Reshaping a minibinder against a ricin B lectin domain

A loop tryptophan is the landmark of this site on the target, a ricin B lectin domain-containing protein from Dikarya. The binder is a helical miniprotein of 88 residues.

Target sequence: MGIIPGRSYRIVNVKAGKVVDLSGTEGHSITGWEWKGGDNQKWIPERQDGLWTFRNKDKGSFLGIAGIQVDFGTRLAASDFPVQWDIVPEERDISIYRIFVPRQPCPLNVELGDNGNERNGTPIQLWGRWPADHQNWRFEEGEIYRFEVLFSSA

Starting binder: GLTEEEEEEEIERINKEITKLSKEIFKILKEKKREYKESGGKNSELETELHNTARASIKALFIIVKNNPRLLELLSKIHEEVVDIVFG

Folding the sequences together gives this model.
């Protein structure tokens, strides 16, 4: 697994090149947005019971789902509590991932909505597995510190 | 509410209906896939229609079965067949 707990990542849609954005204005909506480098676009993974949670670096809330039902088309939204995700690398390219809701009788994974529409504000949602890049995600370190330079000079 | 026996009968009834609907959906999708292929496989309007019809059909079936784990397992298999038709 190329994801390291406690590090800060931007989560990039393979089709659109947009990142998973938690609205800095209202703190609830999770949509695809152009990378701006803000902490609201950065997510800190942690392991929990063999699964993953993602805490937003700006708001401290978690990558979650809107409402209580897990349906086709259910939107993602910020959660005040950790939400577990099953992160699975693609066989064709282990550098990209699918993000599944764990233990569902009909597998549901995270996609950029509207078939990966690159417009800012496109909802991020759950859908059944579709062999298309709008359901594929990269985890890229959103902050790269040069600690080696700072500490090596001490 | 429903007895365990009445619930089982209802699940079996819905299973039969979903299976029947899925076969009709497969026929429609196979026809749209054939139309797309006959156009040379580059007609974006036919491709969009095929994909949108497939996704709408699965969502409609999900609405019928979303509260039943056994029926959701059936839907998962139907979904795989739909994907095979569309991308096969």
């Amino acid at each position: 697994m190329g994801i390291i707990p406690g590090r800060s990542y931007r989560i990039v849609n393979v089709k659109a090149g947009k990142v998973v954005d938690l609205s800095g204005t209202e703190g609830h909506s999770i949509t695809g947005w152009e990378w701006k480098g803000g902490d609201n676009q950065k997510w800190i993974p942690e392991r929990q019971d063999g699964l993953w949670t993602f805490r937003n670096k700006d708001k401290g809330s978690f990558l979650g789902i809107a409402g209580i039902q897990v349906d086709f088309g259910t939107r993602l939204a910020a959660s005040d509590f950790p939400v577990q995700w099953d992160i699975v690398p693609e066989e064709r390219d282990i550098s990209i991932y699918r993000i599944f809701v764990p233990r569902q009788p009909c597998p549901l994974n995270v996609e950029l909505g509207d078939n990966g529409n690159e417009r800012n504000g496109t909802p991020i949602q759950l859908w059944g597995r579709w062999p298309a890049d709008h359901q594929n995600w990269r985890f890229e370190e959103g902050e790269i510190y040069r600690f080696e330079v700072l500490f090596s000079s001490a | 509410g429903l007895t365990e026996e009445e619930e089982e009968e209802e699940i079996e009834r819905i299973n039969k209906e979903i299976t029947k609907l899925s076969k009709e959906i497969f026929k429609i999708l196979k026809e749209k896939k054939r139309e797309y292929k006959e156009s040379g496989g580059k007609n974006s309007e036919l491709e969009t229609e095929l994909h949108n019809t497939a996704r709408a059909s699965i969502k409609a079936l999900f609405i019928i079965v979303k509260n039943n784990p056994r029926l959701l397992e059936l839907l998962s298999k139907i979904h795989e067949e739909v994907v095979d038709i569309v991308f096969g």

That tryptophan, Trp130, initially meets His51 and Arg55 from the binder's second helix and Val83, Val86 and Phe87 from its third. All structures and binding effects here are computed predictions, with no experimental measurement behind them. Each candidate is made from the working design, the best so far, and compared with it.

1. H79R, in helix 3, leaves predicted binding about the same. The histidine rests against the target's Phe72, Gly128 and Arg129, whereas arginine only grazes Arg129. Elsewhere, binder Ala54, Phe62 and Val82 gain contacts while His51 and Ser76 lose them, so the changes may offset one another. The edit is not kept.

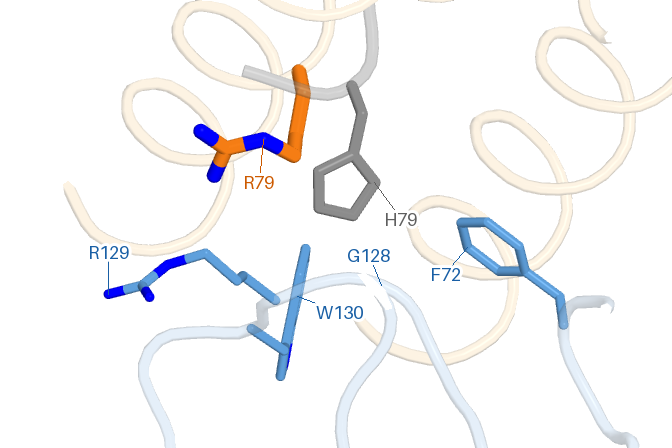
H79R beside target Phe72, Gly128, Arg129 and Trp130, with the old side chain gray, the new one orange and target residues blue. In every panel, a dashed line is a polar contact in that particular model; the description keeps to bonds found in a majority of the models.

2. With R55M, in helix 2, predicted binding is far weaker. Arginine forms a salt bridge with the target's Glu111 and lies against Trp127 and Trp130. Methionine cannot supply that charge, a plausible cause, although this complex is too uncertain for its contacts to be read. Arg55 stays.

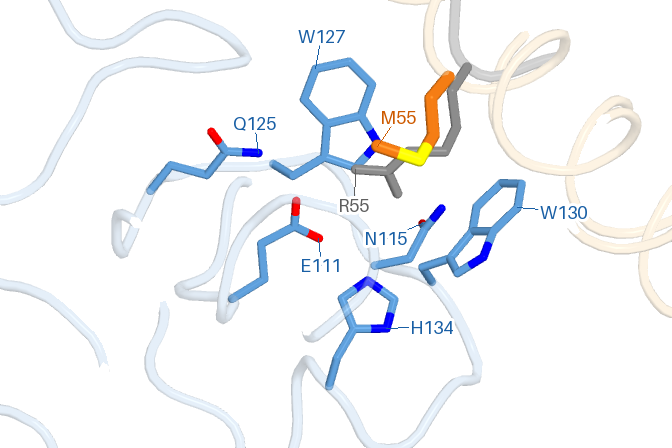
R55M with target Glu111, Trp127 and Trp130.

3. F87Y, near the binder's C-terminus, weakens predicted binding. Tyrosine preserves the ring's contacts with target Trp130 and Pro131 and adds a hydrogen bond to Trp130. The contacts do not explain the loss, a reminder that an extra hydrogen bond need not be a net gain. The working design keeps Phe87.

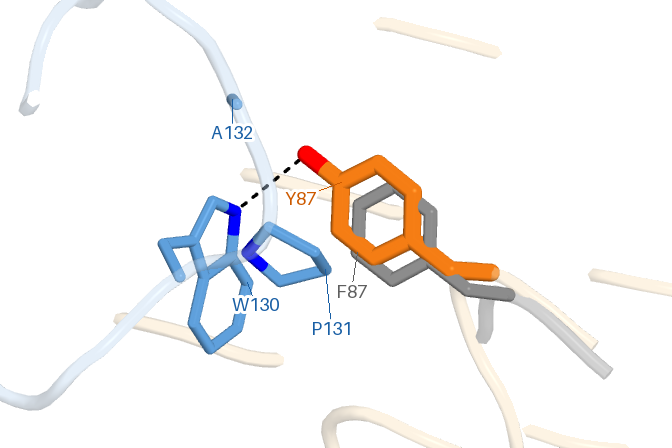
F87Y next to target Trp130, Pro131 and Ala132.

4. K66R, in helix 2, makes predicted binding stronger. Lysine hardly reaches the target's Gln69 and Asp71, but arginine forms a salt bridge with Asp71. The charge is unchanged, so the benefit may come from arginine's longer reach and broader charged tip. This candidate becomes the working design.

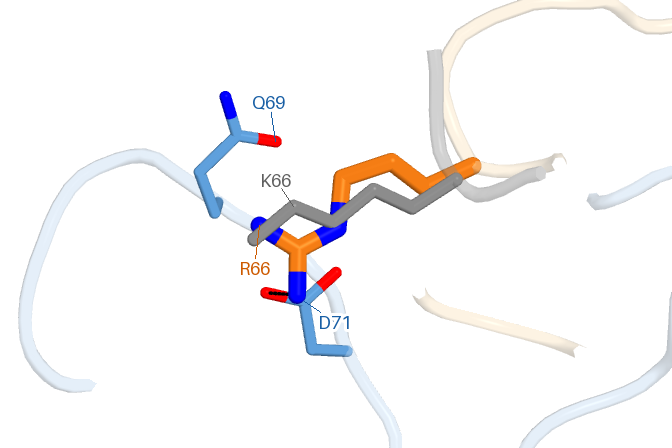
K66R near target Gln69 and Asp71.

5. Together, H51L, L72Q, E73K and H79N give stronger predicted binding. Where His79 leaned on target Phe72, Gly128 and Arg129, the smaller Asn79 hydrogen-bonds to Trp130 and the backbone of Arg129. Binder position 51 shifts from target Trp130 to Asn115, Gln72 largely gives up leucine's contact with Pro105 and Cys106, and Lys73 settles against Pro105. The binder's Arg55 also gains hydrogen bonds to Asn115 and His134, while its Lys59 and Val86 lose contacts. The new polar bonds may drive the gain, but no single edit can be credited. All four are carried forward.

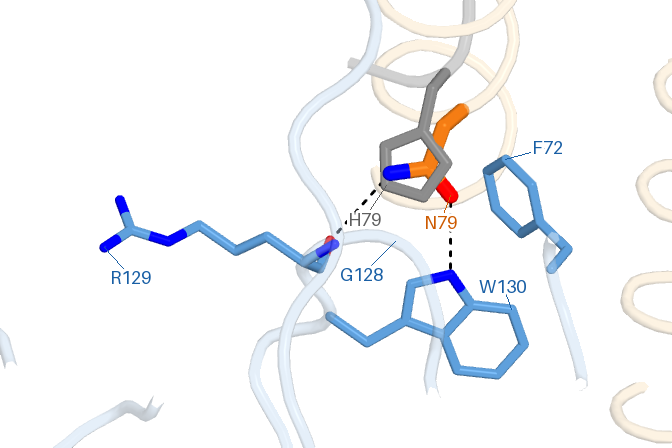
H79N among target Phe72, Gly128, Arg129 and Trp130.

6. The helix 2 edits A54R, R55E, I58L and K59R leave predicted binding much weaker. Arg54 adds a hydrogen bond to target Asn115, Leu58 still meets Phe72 and Trp127, and Arg59 rests on Trp127. Glu55, however, retains only the Trp127 contact, and binder Asn79 loses its bond to Trp130. Losing the salt bridge to target Glu111 is a likely contributor, though it is not isolated here. The set is dropped.

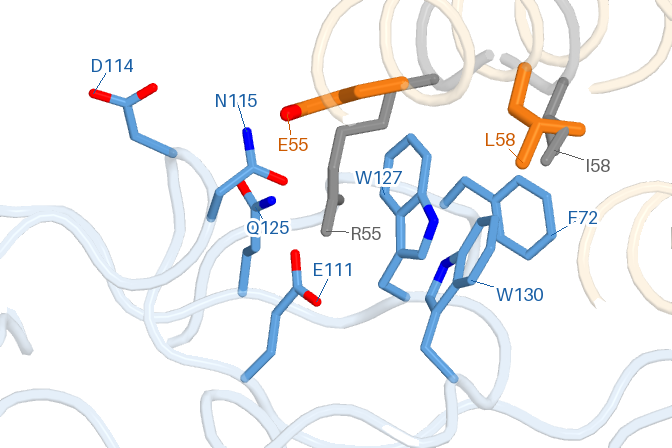
R55E and I58L with target Phe72, Glu111, Asn115, Trp127 and Trp130.

7. After the reversal R66K, predicted binding is essentially unchanged. The salt bridge to target Asp71 disappears, and lysine finds no lasting partner. Arginine helped earlier, so its value may depend on the rest of the interface, which has since changed. The working design retains Arg66.

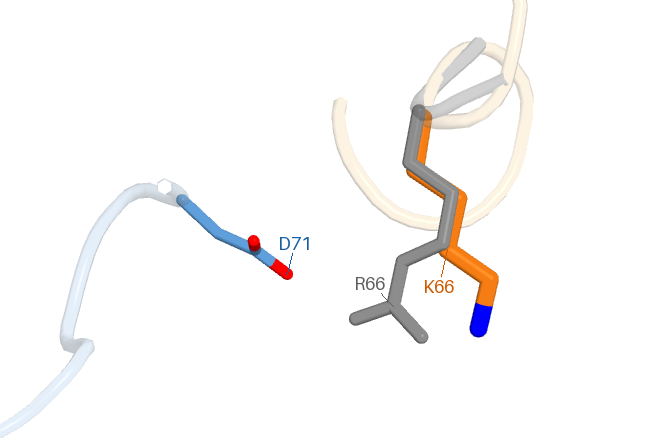
R66K beside target Asp71.

8. R55H yields weaker predicted binding. Histidine still lies against the target's Trp127 and Trp130, but the salt bridge to Glu111 and the hydrogen bonds to Asn115 and His134 are gone. A short, mostly neutral ring apparently cannot replace arginine's polar reach, and the edit is set aside.

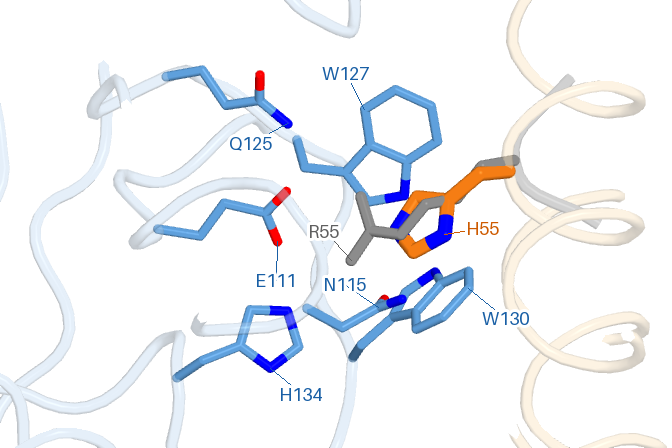
R55H amid target Glu111, Asn115, Trp127, Trp130 and His134.

9. V83G, in helix 3, strengthens predicted binding. Valine sits against target Trp130 and Pro131, which glycine only skims. Meanwhile binder Asn79 gains a hydrogen bond to Trp127 and contact with Gly128, and binder Lys59 returns to Trp127. Glycine usually costs helix stability, but removing bulk here may let neighboring residues fit the target better. The edit joins the working design.

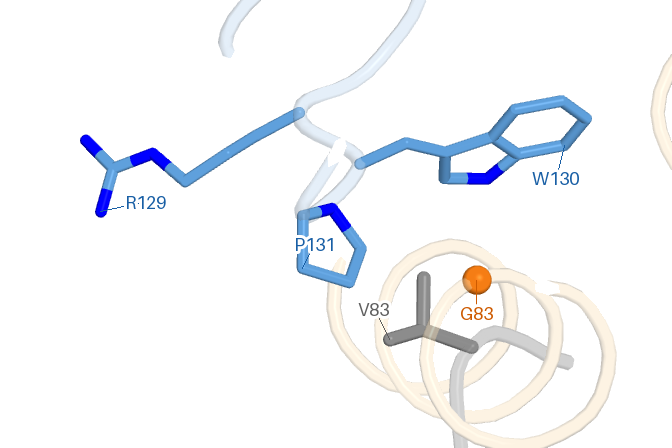
V83G alongside target Arg129, Trp130 and Pro131.

10. With F62R, in helix 2, predicted binding holds about level. Arginine keeps phenylalanine's contacts with target Asp71 and Phe72 and adds a salt bridge to Asp71. The new charge pair may merely compensate for the lost aromatic ring. Phe62 remains.

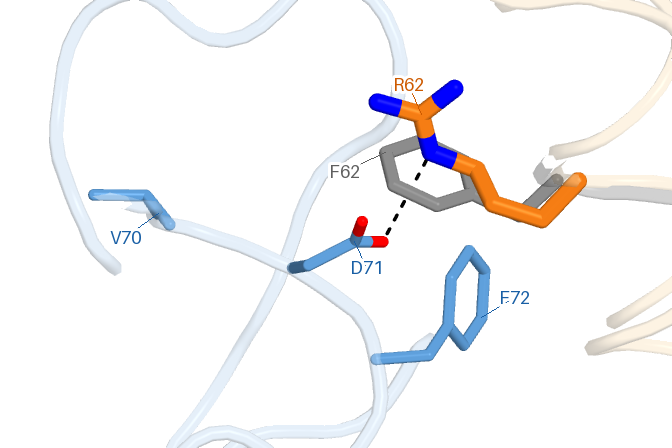
F62R with target Val70, Asp71 and Phe72.

11. Combining A54W, I58W, Q72V and L75Y makes predicted binding far weaker. Beforehand, binder Ala54 touches target Trp130, Ile58 meets Phe72 and Trp127, Gln72 meets Pro105, and Leu75 meets Phe72. No reliable arrangement emerges for the edited complex. Three larger aromatic side chains may overcrowd a close-fitting surface, but their effects cannot be separated. None of the edits is adopted.

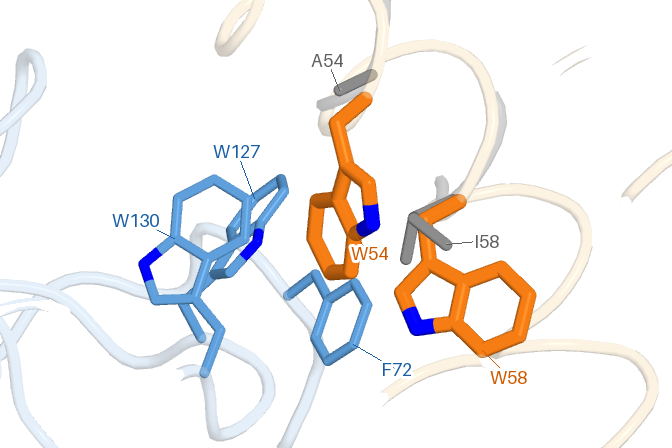
I58W and A54W near target Phe72, Trp127 and Trp130.

12. For the candidate carrying R55E, K73R, N79H and D84E, predicted binding is much weaker. Glu55 puts a negative charge near the target's Glu111, replacing attraction with likely repulsion. His79 keeps the hydrogen bonds to target Trp127 and Trp130 but loses the one to the Arg129 backbone. Binder positions 73 and 84 have little contact before or after. The charge reversal is the leading suspect, though the others may contribute, and the working design stands.

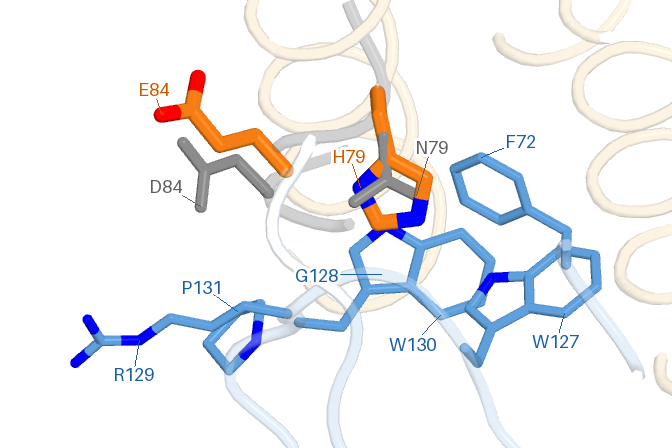
N79H and D84E with target Phe72, Trp127, Arg129, Trp130 and Pro131.

13. L51H restores the starting residue and makes little difference to predicted binding. Both side chains touch target Asn115, and histidine also hydrogen-bonds to it. Binder Asn79 loses its bond to Trp127, perhaps canceling that gain. Leu51 is retained.

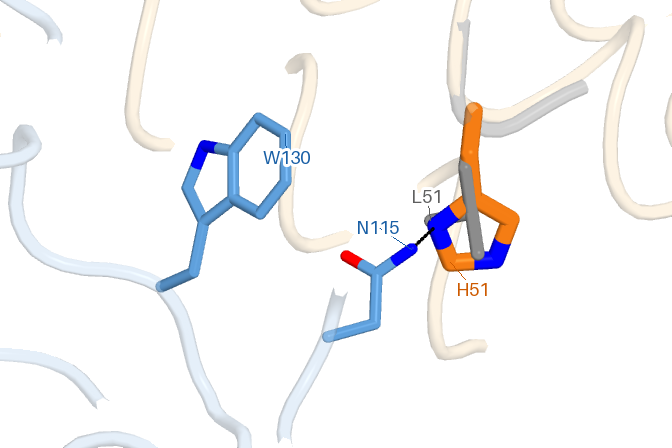
L51H beside target Asn115 and Trp130.

14. R55L results in weaker predicted binding. Leucine maintains contact with the target's Trp127 and Trp130 but has no polar group for Glu111, Asn115 or His134, and binder Val82 slips away from Trp130. Hydrophobic contact alone seems insufficient here, so arginine stays.

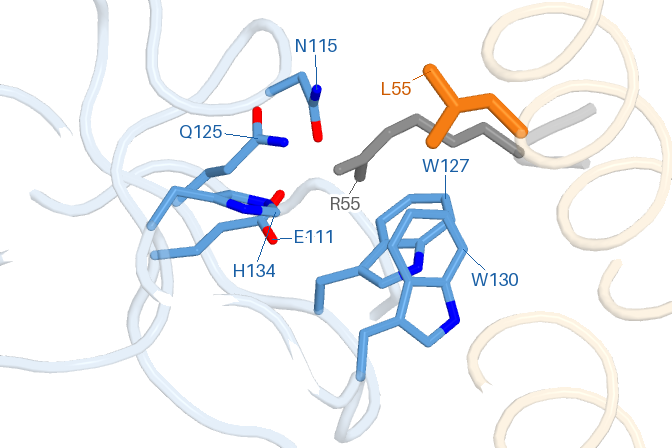
R55L among target Glu111, Asn115, Trp127, Trp130 and His134.

15. K73M, in helix 3, leaves predicted binding much as it was. Methionine rests on target Pro105, which lysine now only brushes. That added nonpolar contact appears to be worth little, and the edit is not taken up.

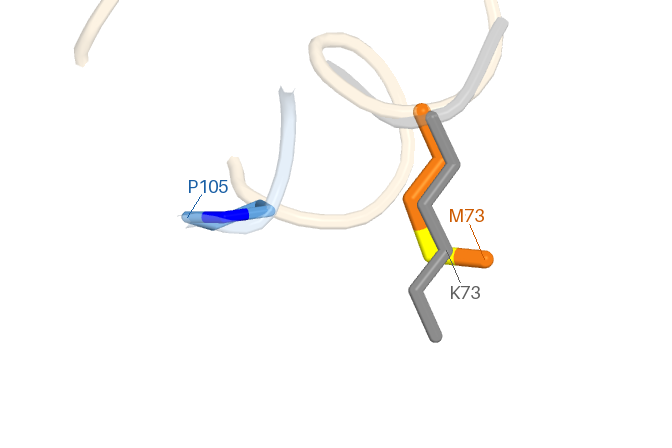
K73M next to target Pro105.

The best design overall is candidate 9, which carries H51L, K66R, L72Q, E73K, H79N and V83G. Its predicted binding is far stronger than that of the starting binder, and its interface is modelled with confidence.

Final binder: GLTEEEEEEEIERINKEITKLSKEIFKILKEKKREYKESGGKNSELETELLNTARASIKALFIIVRNNPRLQKLLSKINEEVGDIVFG

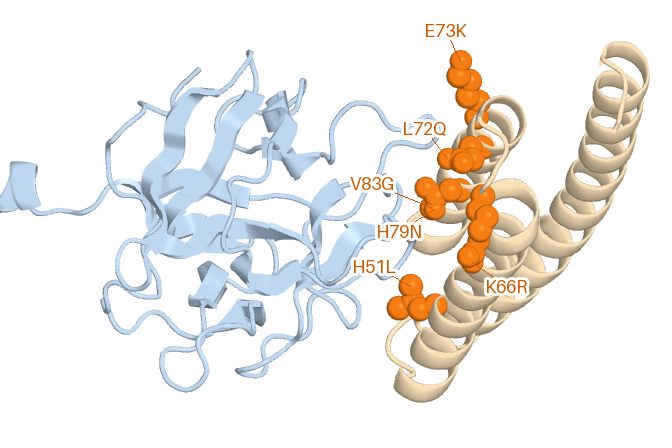
The whole final complex, with the target pale blue, the binder pale orange and side chains that differ from the start as orange spheres.

The predictions favor, above all, arginine at binder position 55, where it pairs with target Glu111, hydrogen-bonds to Asn115 and His134, and lies against Trp127 and Trp130. They also favor a compact polar residue at 79 with very little bulk at 83. Alongside Gly83, Asn79 bonds to both target tryptophans and the Arg129 backbone, although asparagine was never tested as a lone edit.

Mostly nonpolar side chains surround this center. Binder Ala54, Val82 and Phe87 meet target Trp130, while Ile58, Phe62 and Leu75 meet target Phe72. Arginine at 66 helps in the early setting but appears dispensable later, and positions 51, 62 and 73 tolerate the single alternatives tried. The predictions argue against neutral or acidic replacements at 55, tyrosine at 87 and, less certainly, simultaneous large aromatics at 54, 58 and 75.